Binder Variants Against Chorismate Mutase

The target is chorismate mutase from Atribacterota.

Target sequence: MDYQTNPMRGIRGAITVERDNANEIAAATLLLFETMMEKNQLVPDDVTAVFITVTHDLKSAFPARSIRKIEKYRFLPLMCAQEIPVEGALKRCIRLMMIAFCPSASQDAIRHVYLGETQKLRMDLKGENNG

Starting binder sequence: MTKEELKALKEEAIAKVKKAMAENPEDAGNAVHKVALRQNAKVDGDKDEDDLYELLLTILKTAFETRREAEANN

Predicted complex (target, then binder):
Amino acid sequence: MDYQTNPMRGIRGAITVERDNANEIAAATLLLFETMMEKNQLVPDDVTAVFITVTHDLKSAFPARSIRKIEKYRFLPLMCAQEIPVEGALKRCIRLMMIAFCPSASQDAIRHVYLGETQKLRMDLKGENNG
Amino acid sequence: MTKEELKALKEEAIAKVKKAMAENPEDAGNAVHKVALRQNAKVDGDKDEDDLYELLLTILKTAFETRREAEANN
């Protein structure tokens, strides 16, 4: 069935920072994004779009700036938004949804990335334990 | 910052990334994250933005090279 070999995949990631600080937001975003690219063996041309959300307590920088500042990513479509303010949700959290061309990986083999205090968000992952 | 200061920060970051990953093989991503947070706090990103990104990219390159070496030797 050709539909079972869909080459486009959704790749999720999240990371937390300790403070609403522009340097921390830049570092966390770039670390998260580059780790997602590395673990899924992606190059810039594989990436169709990146959607970045921040919780309402992060106001010091646009997280997409840290990615766009890297020359090889300057044409990458990036959008930033604020996360829905659900009671009890993680604080100081940056989330990434990456849509990418991954012709050799099924959706369940995609390497999602959860760093910082985001372990409760990785209920659908197997492999690495971030304890 | 000066070239010497940045070089020293990069050398320190490389050593700290390798040590953190070796000590936390099952949680290396979080170990690298903690190193990045502490090392980047040493750079004023408003004045030294290029230095901040050079340090970040050094940390990431070291982490990815270290992970690939560990997988190849496994």
């Amino acid at each position: 069935m050709d539909y079972q070999t869909n080459p486009m995949r959704g790749i999720r990631g999240a990371i937390t920072v300790e403070r609403d600080n522009a340097n921390e937001i830049a570092a966390a975003t770039l670390l998260l994004f580059e780790t997602m690219m590395e673990k899924n063996q992606l190059v810039p041309d594989d990436v169709t779009a990146v959607f970045i959300t921040v919780t309402h307590d992060l106001k010091s920088a646009f997280p997409a700036r840290s990615i766009r500042k890297i020359e090889k990513y300057r044409f990458l479509p990036l959008m930033c938004a604020q996360e829905i303010p659900v009671e009890g949700a993680l604080k100081r959290c940056i989330r990434l949804m990456m849509i990418a061309f991954c012709p050799s990986a099924s959706q369940d083999a995609i390497r999602h990335v959860y760093l910082g205090e985001t372990q409760k968000l990785r209920m659908d992952l197997k492999g690495e334990n971030n304890g | 910052m000066t070239k010497e200061e940045l070089k020293a920060l990069k050398e320190e970051a490389i050593a700290k990334v390798k040590k953190a990953m070796a000590e936390n093989p099952e949680d290396a991503g979080n170990a690298v994250h903690k190193v990045a947070l502490r090392q980047n706090a040493k750079v004023d990103g408003d004045k030294d933005e290029d230095d901040l990104y050079e340090l970040l990219l050094t940390i990431l390159k070291t982490a990815f090279e270290t992970r690939r070496e560990a997988e190849a030797n496994n």

All structures here are predicted, and the binding outcomes are calculated from them rather than measured.

What does the mutation E49Q, in helix 3, do to the starting binder?

Prediction: E49Q is expected to reduce affinity. Binder E49 forms salt bridges with target R65 and K69 and rests against K69. Glutamine has a similar size but no charge, and the variant cannot be placed reliably on the target, which suggests that the negative charge matters. The starting binder remains the parent sequence, the best design so far and the one to which each new variant is compared.

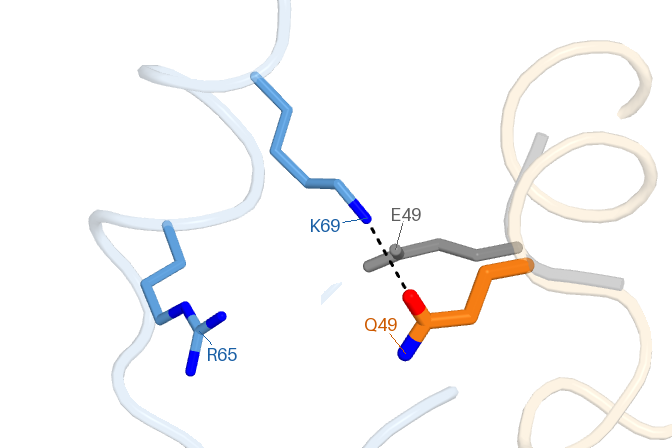
E49Q near target R65 and K69, with the old side chain in gray, the new one in orange and target residues in blue. Throughout, dashed lines are the polar contacts of just the one model drawn; the text goes by what most predictions agree on, which may be fewer bonds.

How does glycine fare at the same position, in E49G?

Prediction: E49G scores below the parent sequence. It removes the whole side chain that pairs with target R65 and K69, and again no dependable binding arrangement emerges. Glycine can also destabilize a helix, but the lost charge would account for both mutations at this site.

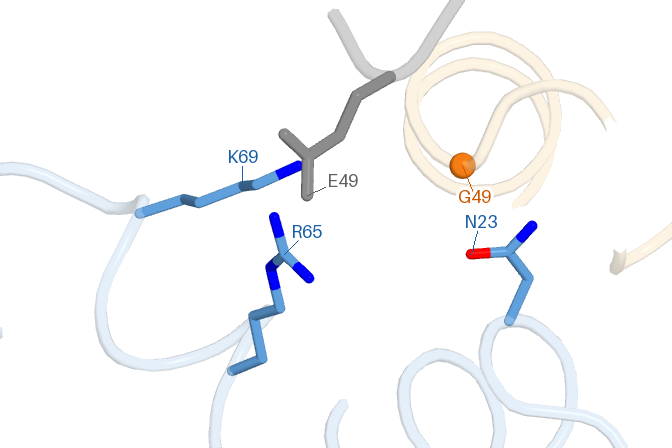
E49G with target N23, R65 and K69.

What follows from L60I in binder helix 3?

Prediction: L60I is predicted to strengthen binding greatly. Both side chains lie against target L30, L31 and E34. Elsewhere, binder V32 gains contact with target L31, and binder H33 gains a hydrogen bond to the backbone of target T16. Isoleucine branches closer to the backbone than leucine, and that shape may let helix 2 settle more closely on the target. L60I is carried forward in the parent sequence.

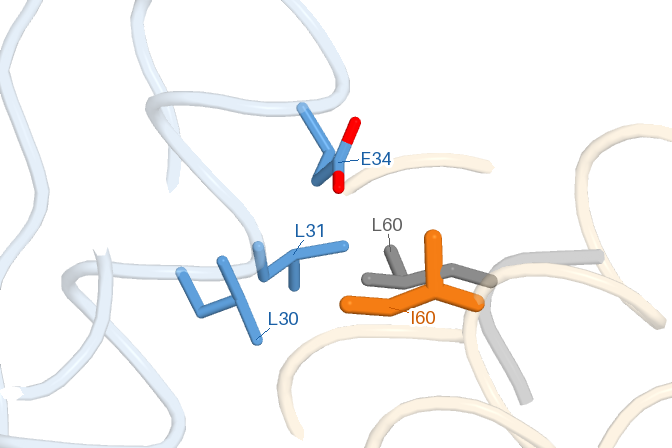
L60I with target L30, L31 and E34.

What happens when G29M adds a side chain in binder helix 2?

Prediction: G29M is strongly disfavored by the calculation. Binder G29 only grazes target L115, and methionine makes no more than glancing contact with target L31, T35 and L115. Binder N30 gains contact with target L115, while binder Y53 loses contact with target L30. These small changes do not clearly explain so large a drop.

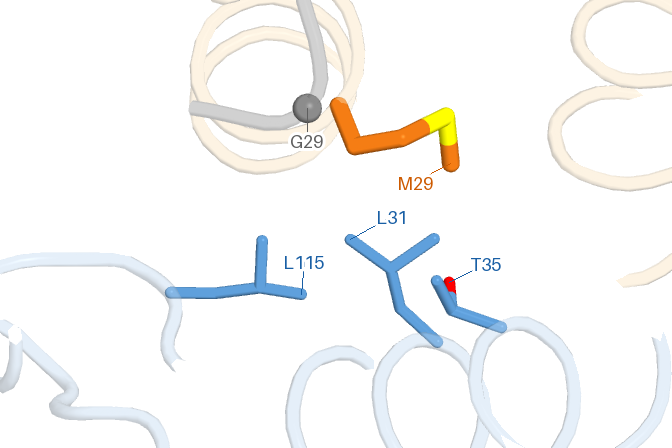
G29M with target L31, T35 and L115.

How does F64Y, in binder helix 3, compare with the parent sequence?

Prediction: F64Y scores far below it. Binder F64 lies across target E34, T35 and E38, whereas tyrosine keeps only E38. Binder V32, H33 and N40 also lose their respective contacts with target L31, T16 and A27. One possibility is that accommodating a hydroxyl on the rigid ring disturbs the fit as far away as helix 2.

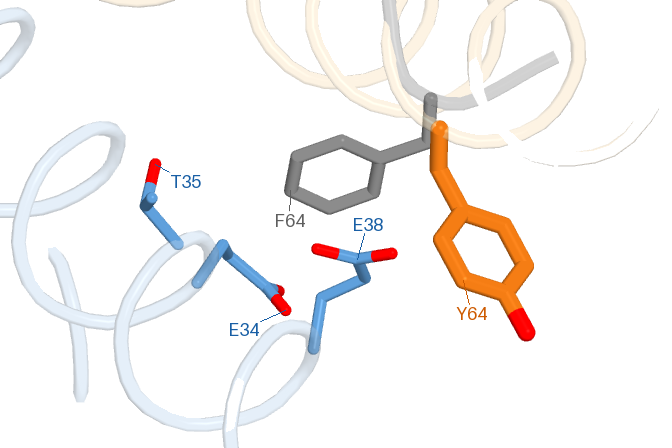
F64Y with target E34, T35 and E38.

What is the joint effect of H33Q and L37H in binder helix 2?

Prediction: H33Q with L37H is predicted to diminish binding sharply. Glutamine preserves the histidine's contacts with target I15, L31 and T16 and adds a hydrogen bond to the backbone of target G116. At binder position 37, histidine keeps target E24 but trades contact with E18 for a hydrogen bond to target R19. Binder N40 leaves target A27, and binder V43 loses its backbone hydrogen bond to target N23. The new hydrogen bonds apparently do not offset these losses, although neither mutation can be blamed alone.

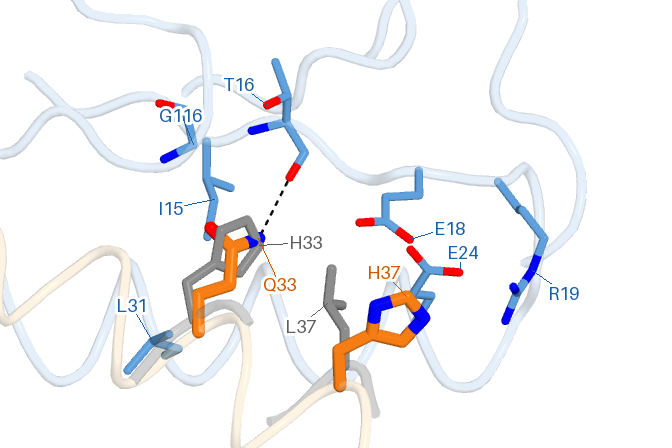
H33Q and L37H with target I15, T16, E18, R19, E24, L31 and G116.

What does K34Q do in the same helix?

Prediction: K34Q is predicted to weaken binding. Binder K34 has no consistent target partner, and glutamine only brushes target E18. Even so, the hydrogen bond from binder H33 to target T16 disappears, as does the contact of binder N40 with target A27. Lysine may help indirectly, perhaps through longer-range attraction to the acidic E18.

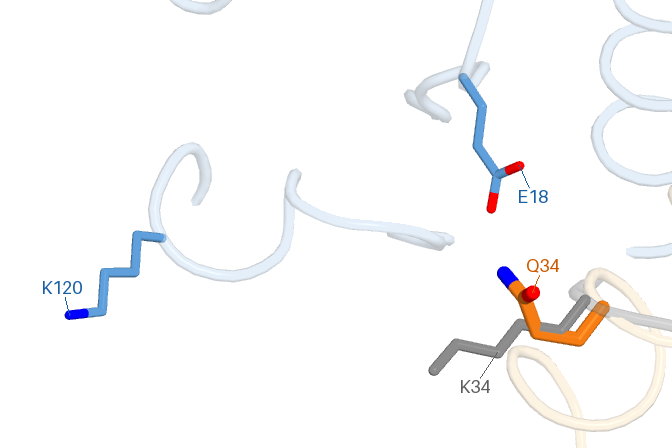
K34Q with target E18 and K120.

How does the binder respond to L37K together with I60H?

Prediction: The calculation heavily disfavors L37K with I60H. In the parent sequence, binder L37 rests on target E18 and E24, and binder I60 on target L30, L31 and E34. The variant has no reliable modelled placement, so its contacts are unknown. A polar ring probably suits the target's two leucines poorly, but its effect cannot be separated from that of the lysine.

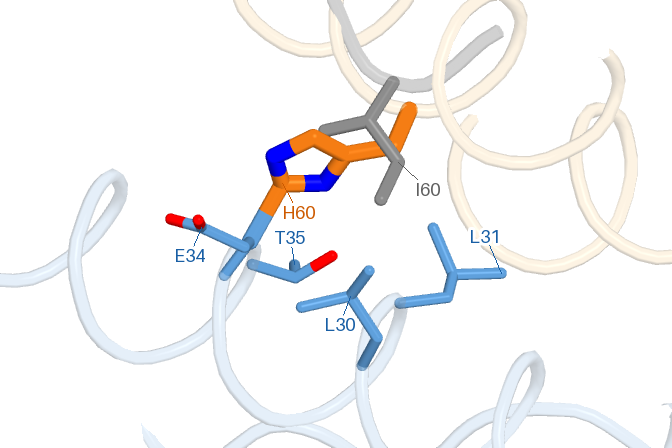
I60H with target L30, L31, E34 and T35.

What comes of L57F in binder helix 3?

Prediction: L57F is expected to reduce affinity substantially. Binder L57 sits against the hydrophobic target residues L30 and I70. Phenylalanine holds no lasting contact with the target, and binder V32 also loses target L31. Since both side chains are hydrophobic, the likely difficulty is the size and shape of the ring.

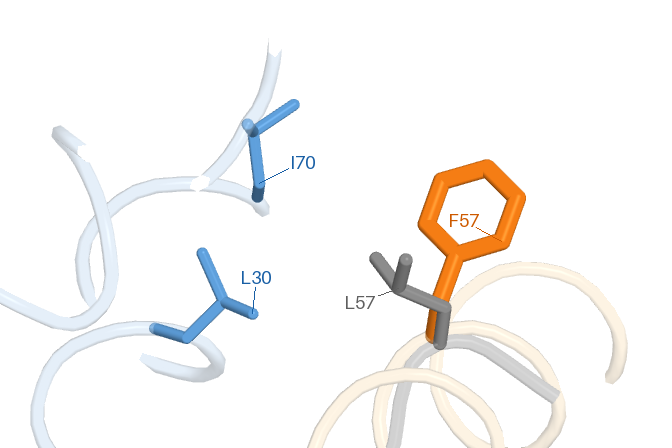
L57F with target L30 and I70.

Where does the binder variant I60E rank?

Prediction: I60E scores far below the parent sequence. It replaces the isoleucine that meets target L30, L31 and E34, and no trustworthy complex results. Glutamate would bring a negative charge against two leucines and close to another glutamate, so both charge burial and repulsion are plausible costs.

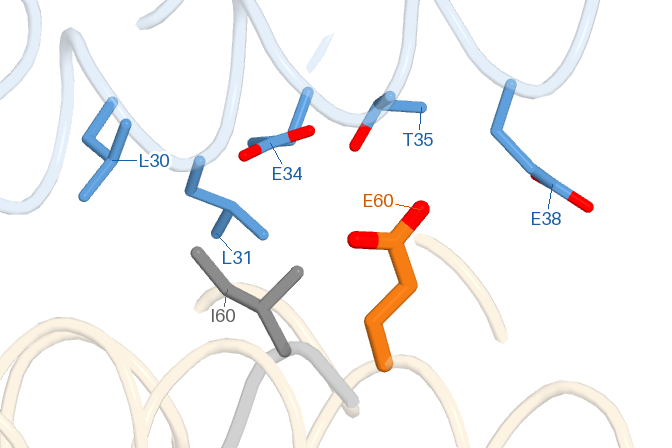
I60E with target L30, L31, E34, T35 and E38.

What does E49Q do now that the parent sequence carries L60I?

Prediction: E49Q is predicted to weaken binding greatly. Here binder E49 forms a salt bridge with target R65 and leans on target K69. Glutamine loses the bridge and scarcely reaches K69. Binder N30 gains contact with target L115, but binder N40 loses target A27. The result supports the inference that this basic patch prefers an acidic partner.

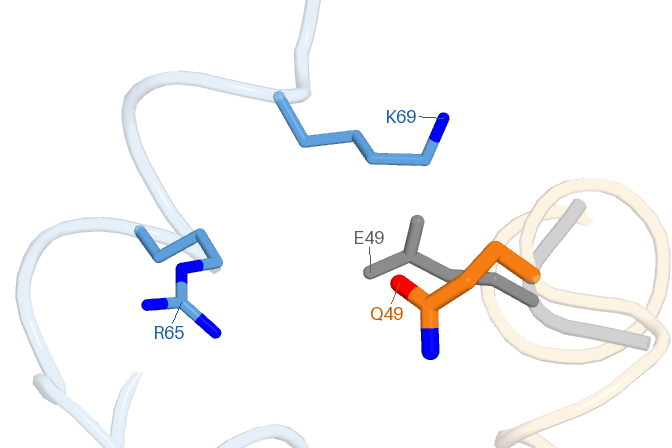
E49Q with target R65 and K69.

What happens when L37I and N40F are combined in binder helix 2?

Prediction: L37I with N40F is predicted to diminish binding severely. Binder L37 lies against target E18 and E24, while binder N40 touches target A27 and hydrogen bonds through its backbone to target N23. The variant's position on the target is too uncertain to assign contacts. The ring may crowd A27, or isoleucine may fit poorly, but the two effects are not separated.

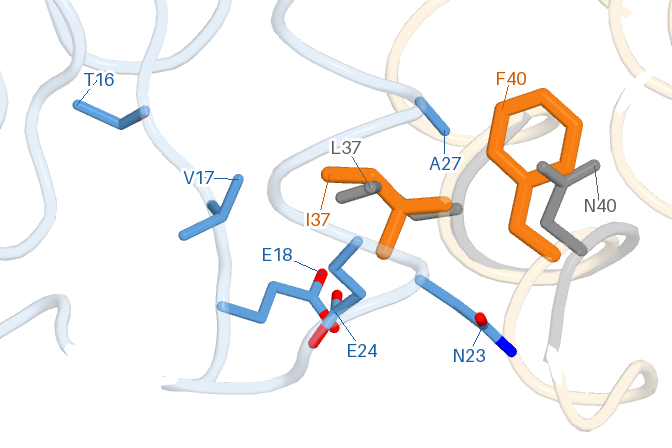
L37I and N40F with target T16, V17, E18, N23, E24 and A27.

How does H33Q fare alongside the binder loop mutation G45R?

Prediction: H33Q with G45R is disfavored by the calculation. Glutamine retains the contacts with target I15, L31 and T16. Where binder G45 hardly meets target N23, arginine lies against A22 and N23 and hydrogen bonds to the A22 backbone, but it also brings positive charge near target R65. Binder V32, L37 and N40 lose their respective contacts with target L31, E18 and A27. Repulsion may contribute, though neither mutation is tested alone.

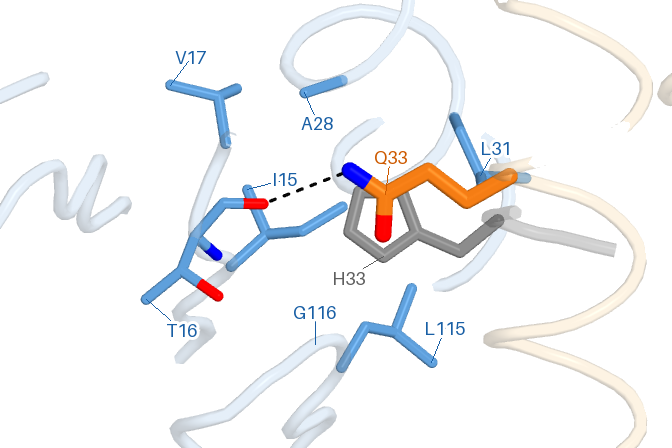
H33Q with nearby target residues, including I15, T16, L31 and G116.

What is the effect of G45I in that loop?

Prediction: G45I is predicted to boost binding. Glycine's marginal contact with target N23 gives way to isoleucine packing against target A22 and N23. The side chain probably helps by covering more of the target surface without placing a charge near target R65. G45I joins L60I in the parent sequence.

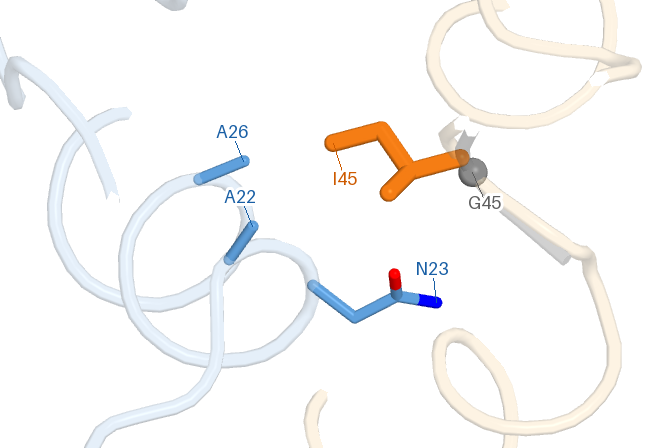
G45I with target A22, N23 and A26.

How does L57Y perform in binder helix 3?

Prediction: L57Y scores below the parent sequence. Tyrosine keeps leucine's contacts with target L30 and I70, and adds both packing and a hydrogen bond to target E34. These contacts do not explain the decline, but together with L57F the result suggests that an aromatic ring fits here less well than leucine.

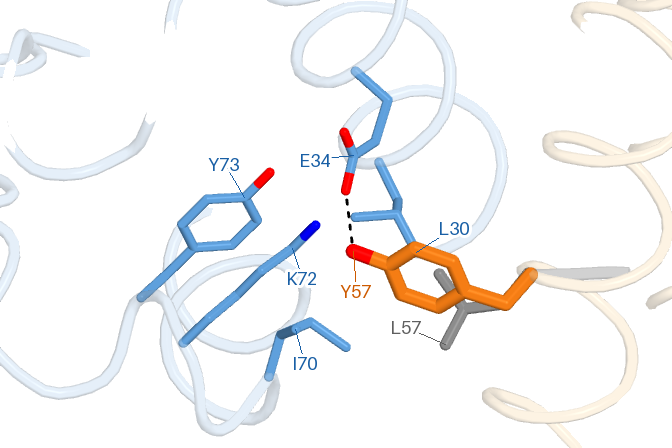
L57Y with target L30, E34, I70, K72 and Y73.

What does N40L do in binder helix 2?

Prediction: N40L is expected to reduce affinity. Leucine keeps the contact with target A27, and its backbone still hydrogen bonds to target N23, but it cannot replace the bond from asparagine's side chain to the N23 backbone. Binder H33 also loses its hydrogen bond to target T16, and binder R38 its salt bridge with target E18. The bulkier side chain may nudge helix 2 out of place.

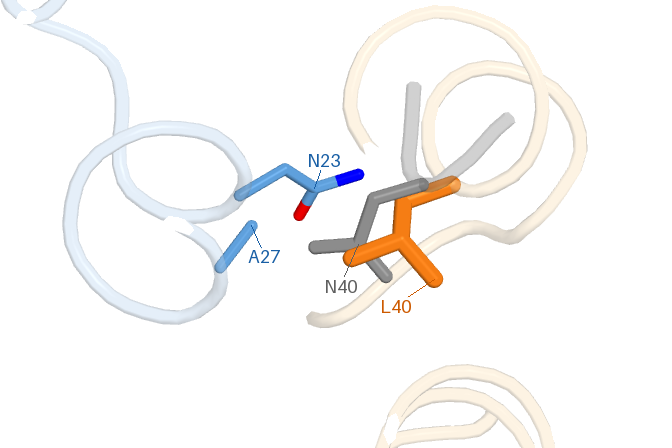
N40L with target N23 and A27.

What results from pairing F64R with R68E in binder helix 3?

Prediction: F64R with R68E scores about level with the parent sequence. Arginine at position 64 keeps only target E38 of phenylalanine's partners E34, T35 and E38. Binder R68's salt bridge to E38 is lost, and the new glutamate finds no regular partner. Moving a positive charge to position 64, near the target's glutamates, may offset these losses. Neither mutation is carried forward.

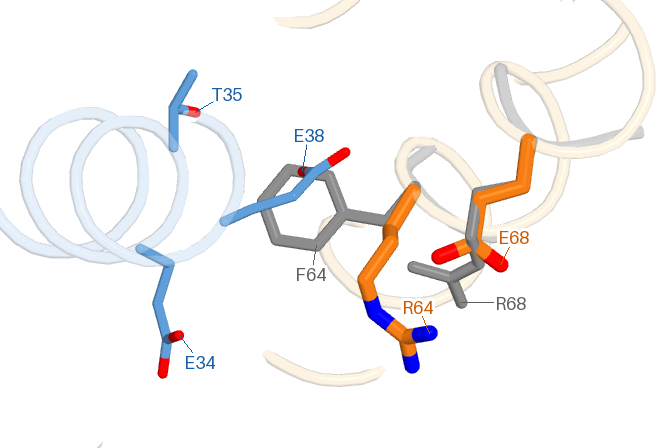
F64R and R68E with target E34, T35 and E38.

How do G29M and N40A fare together in binder helix 2?

Prediction: G29M with N40A is expected to enhance affinity. Where glycine skims target L115, methionine again lightly touches L31, T35 and L115, and binder N30 gains contact with L115. Alanine keeps its backbone hydrogen bond to target N23 and rests against that residue, giving up asparagine's side-chain hydrogen bond and contact with target A27. G29M alone scores far below an earlier parent sequence, so the smaller residue at position 40 may let the helix accommodate methionine. However, G45I is now present too, and neither new mutation can take sole credit. Both enter the parent sequence.

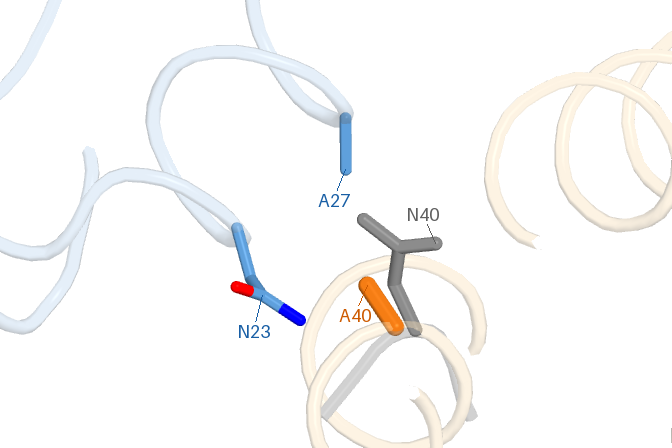
N40A with target N23 and A27.

What is the effect of Y53F in binder helix 3?

Prediction: Y53F leaves predicted binding essentially unchanged. Both rings lie against target A26, S66 and K69, with phenylalanine exchanging target I70 for L30. Binder E49 gains a salt bridge with target K69. The hydroxyl appears dispensable, and the parent sequence keeps Y53.

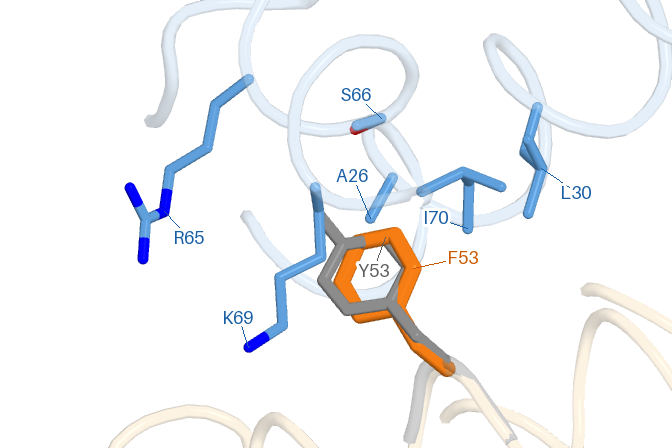
Y53F with target A26, L30, R65, S66, K69 and I70.

The best design overall carries G29M, N40A, G45I and L60I. It scores far above the starting binder, and its interface is predicted with confidence.

Final binder sequence: MTKEELKALKEEAIAKVKKAMAENPEDAMNAVHKVALRQAAKVDIDKDEDDLYELLLTIIKTAFETRREAEANN

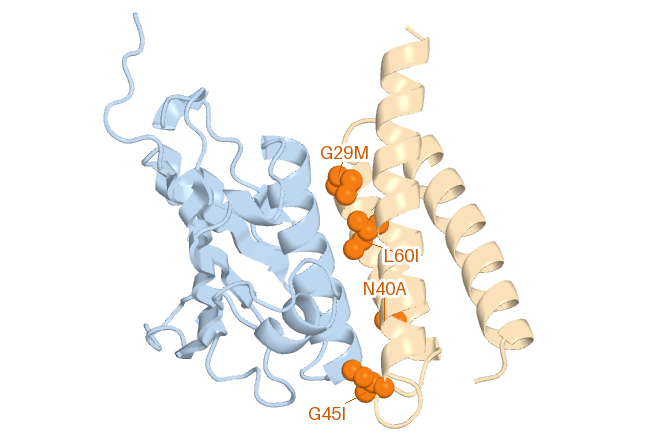
The final complex, with the target in pale blue, the binder in pale orange and the side chains that differ from the start as orange spheres.

The predictions favor a closely fitted hydrophobic center on target L30, L31 and I70, with isoleucine at binder position 60 and leucine at 57, supported by binder V32 and L56. Either tyrosine or phenylalanine serves at 53. Complementary charges flank this center: binder E49 and D50 face the target's basic R65 and K69 patch, while binder R67 and R68 meet target E38. Binder F64 covers target E34, T35 and E38, although F64R with R68E is tolerated. Along helix 2 and the following loop, the calculations favor keeping binder H33, K34 and L37, pairing a small alanine at 40 with methionine at 29, and placing isoleucine at 45 against target A22 and N23.

The predictions argue against removing the binder's negative charge at 49, placing glutamate at 60, using aromatic rings at 57, adding a hydroxyl to F64 or enlarging the side chain at 40. Extra hydrogen bonds do not by themselves raise predicted affinity, which appears to depend more on matching the target's shape and charge.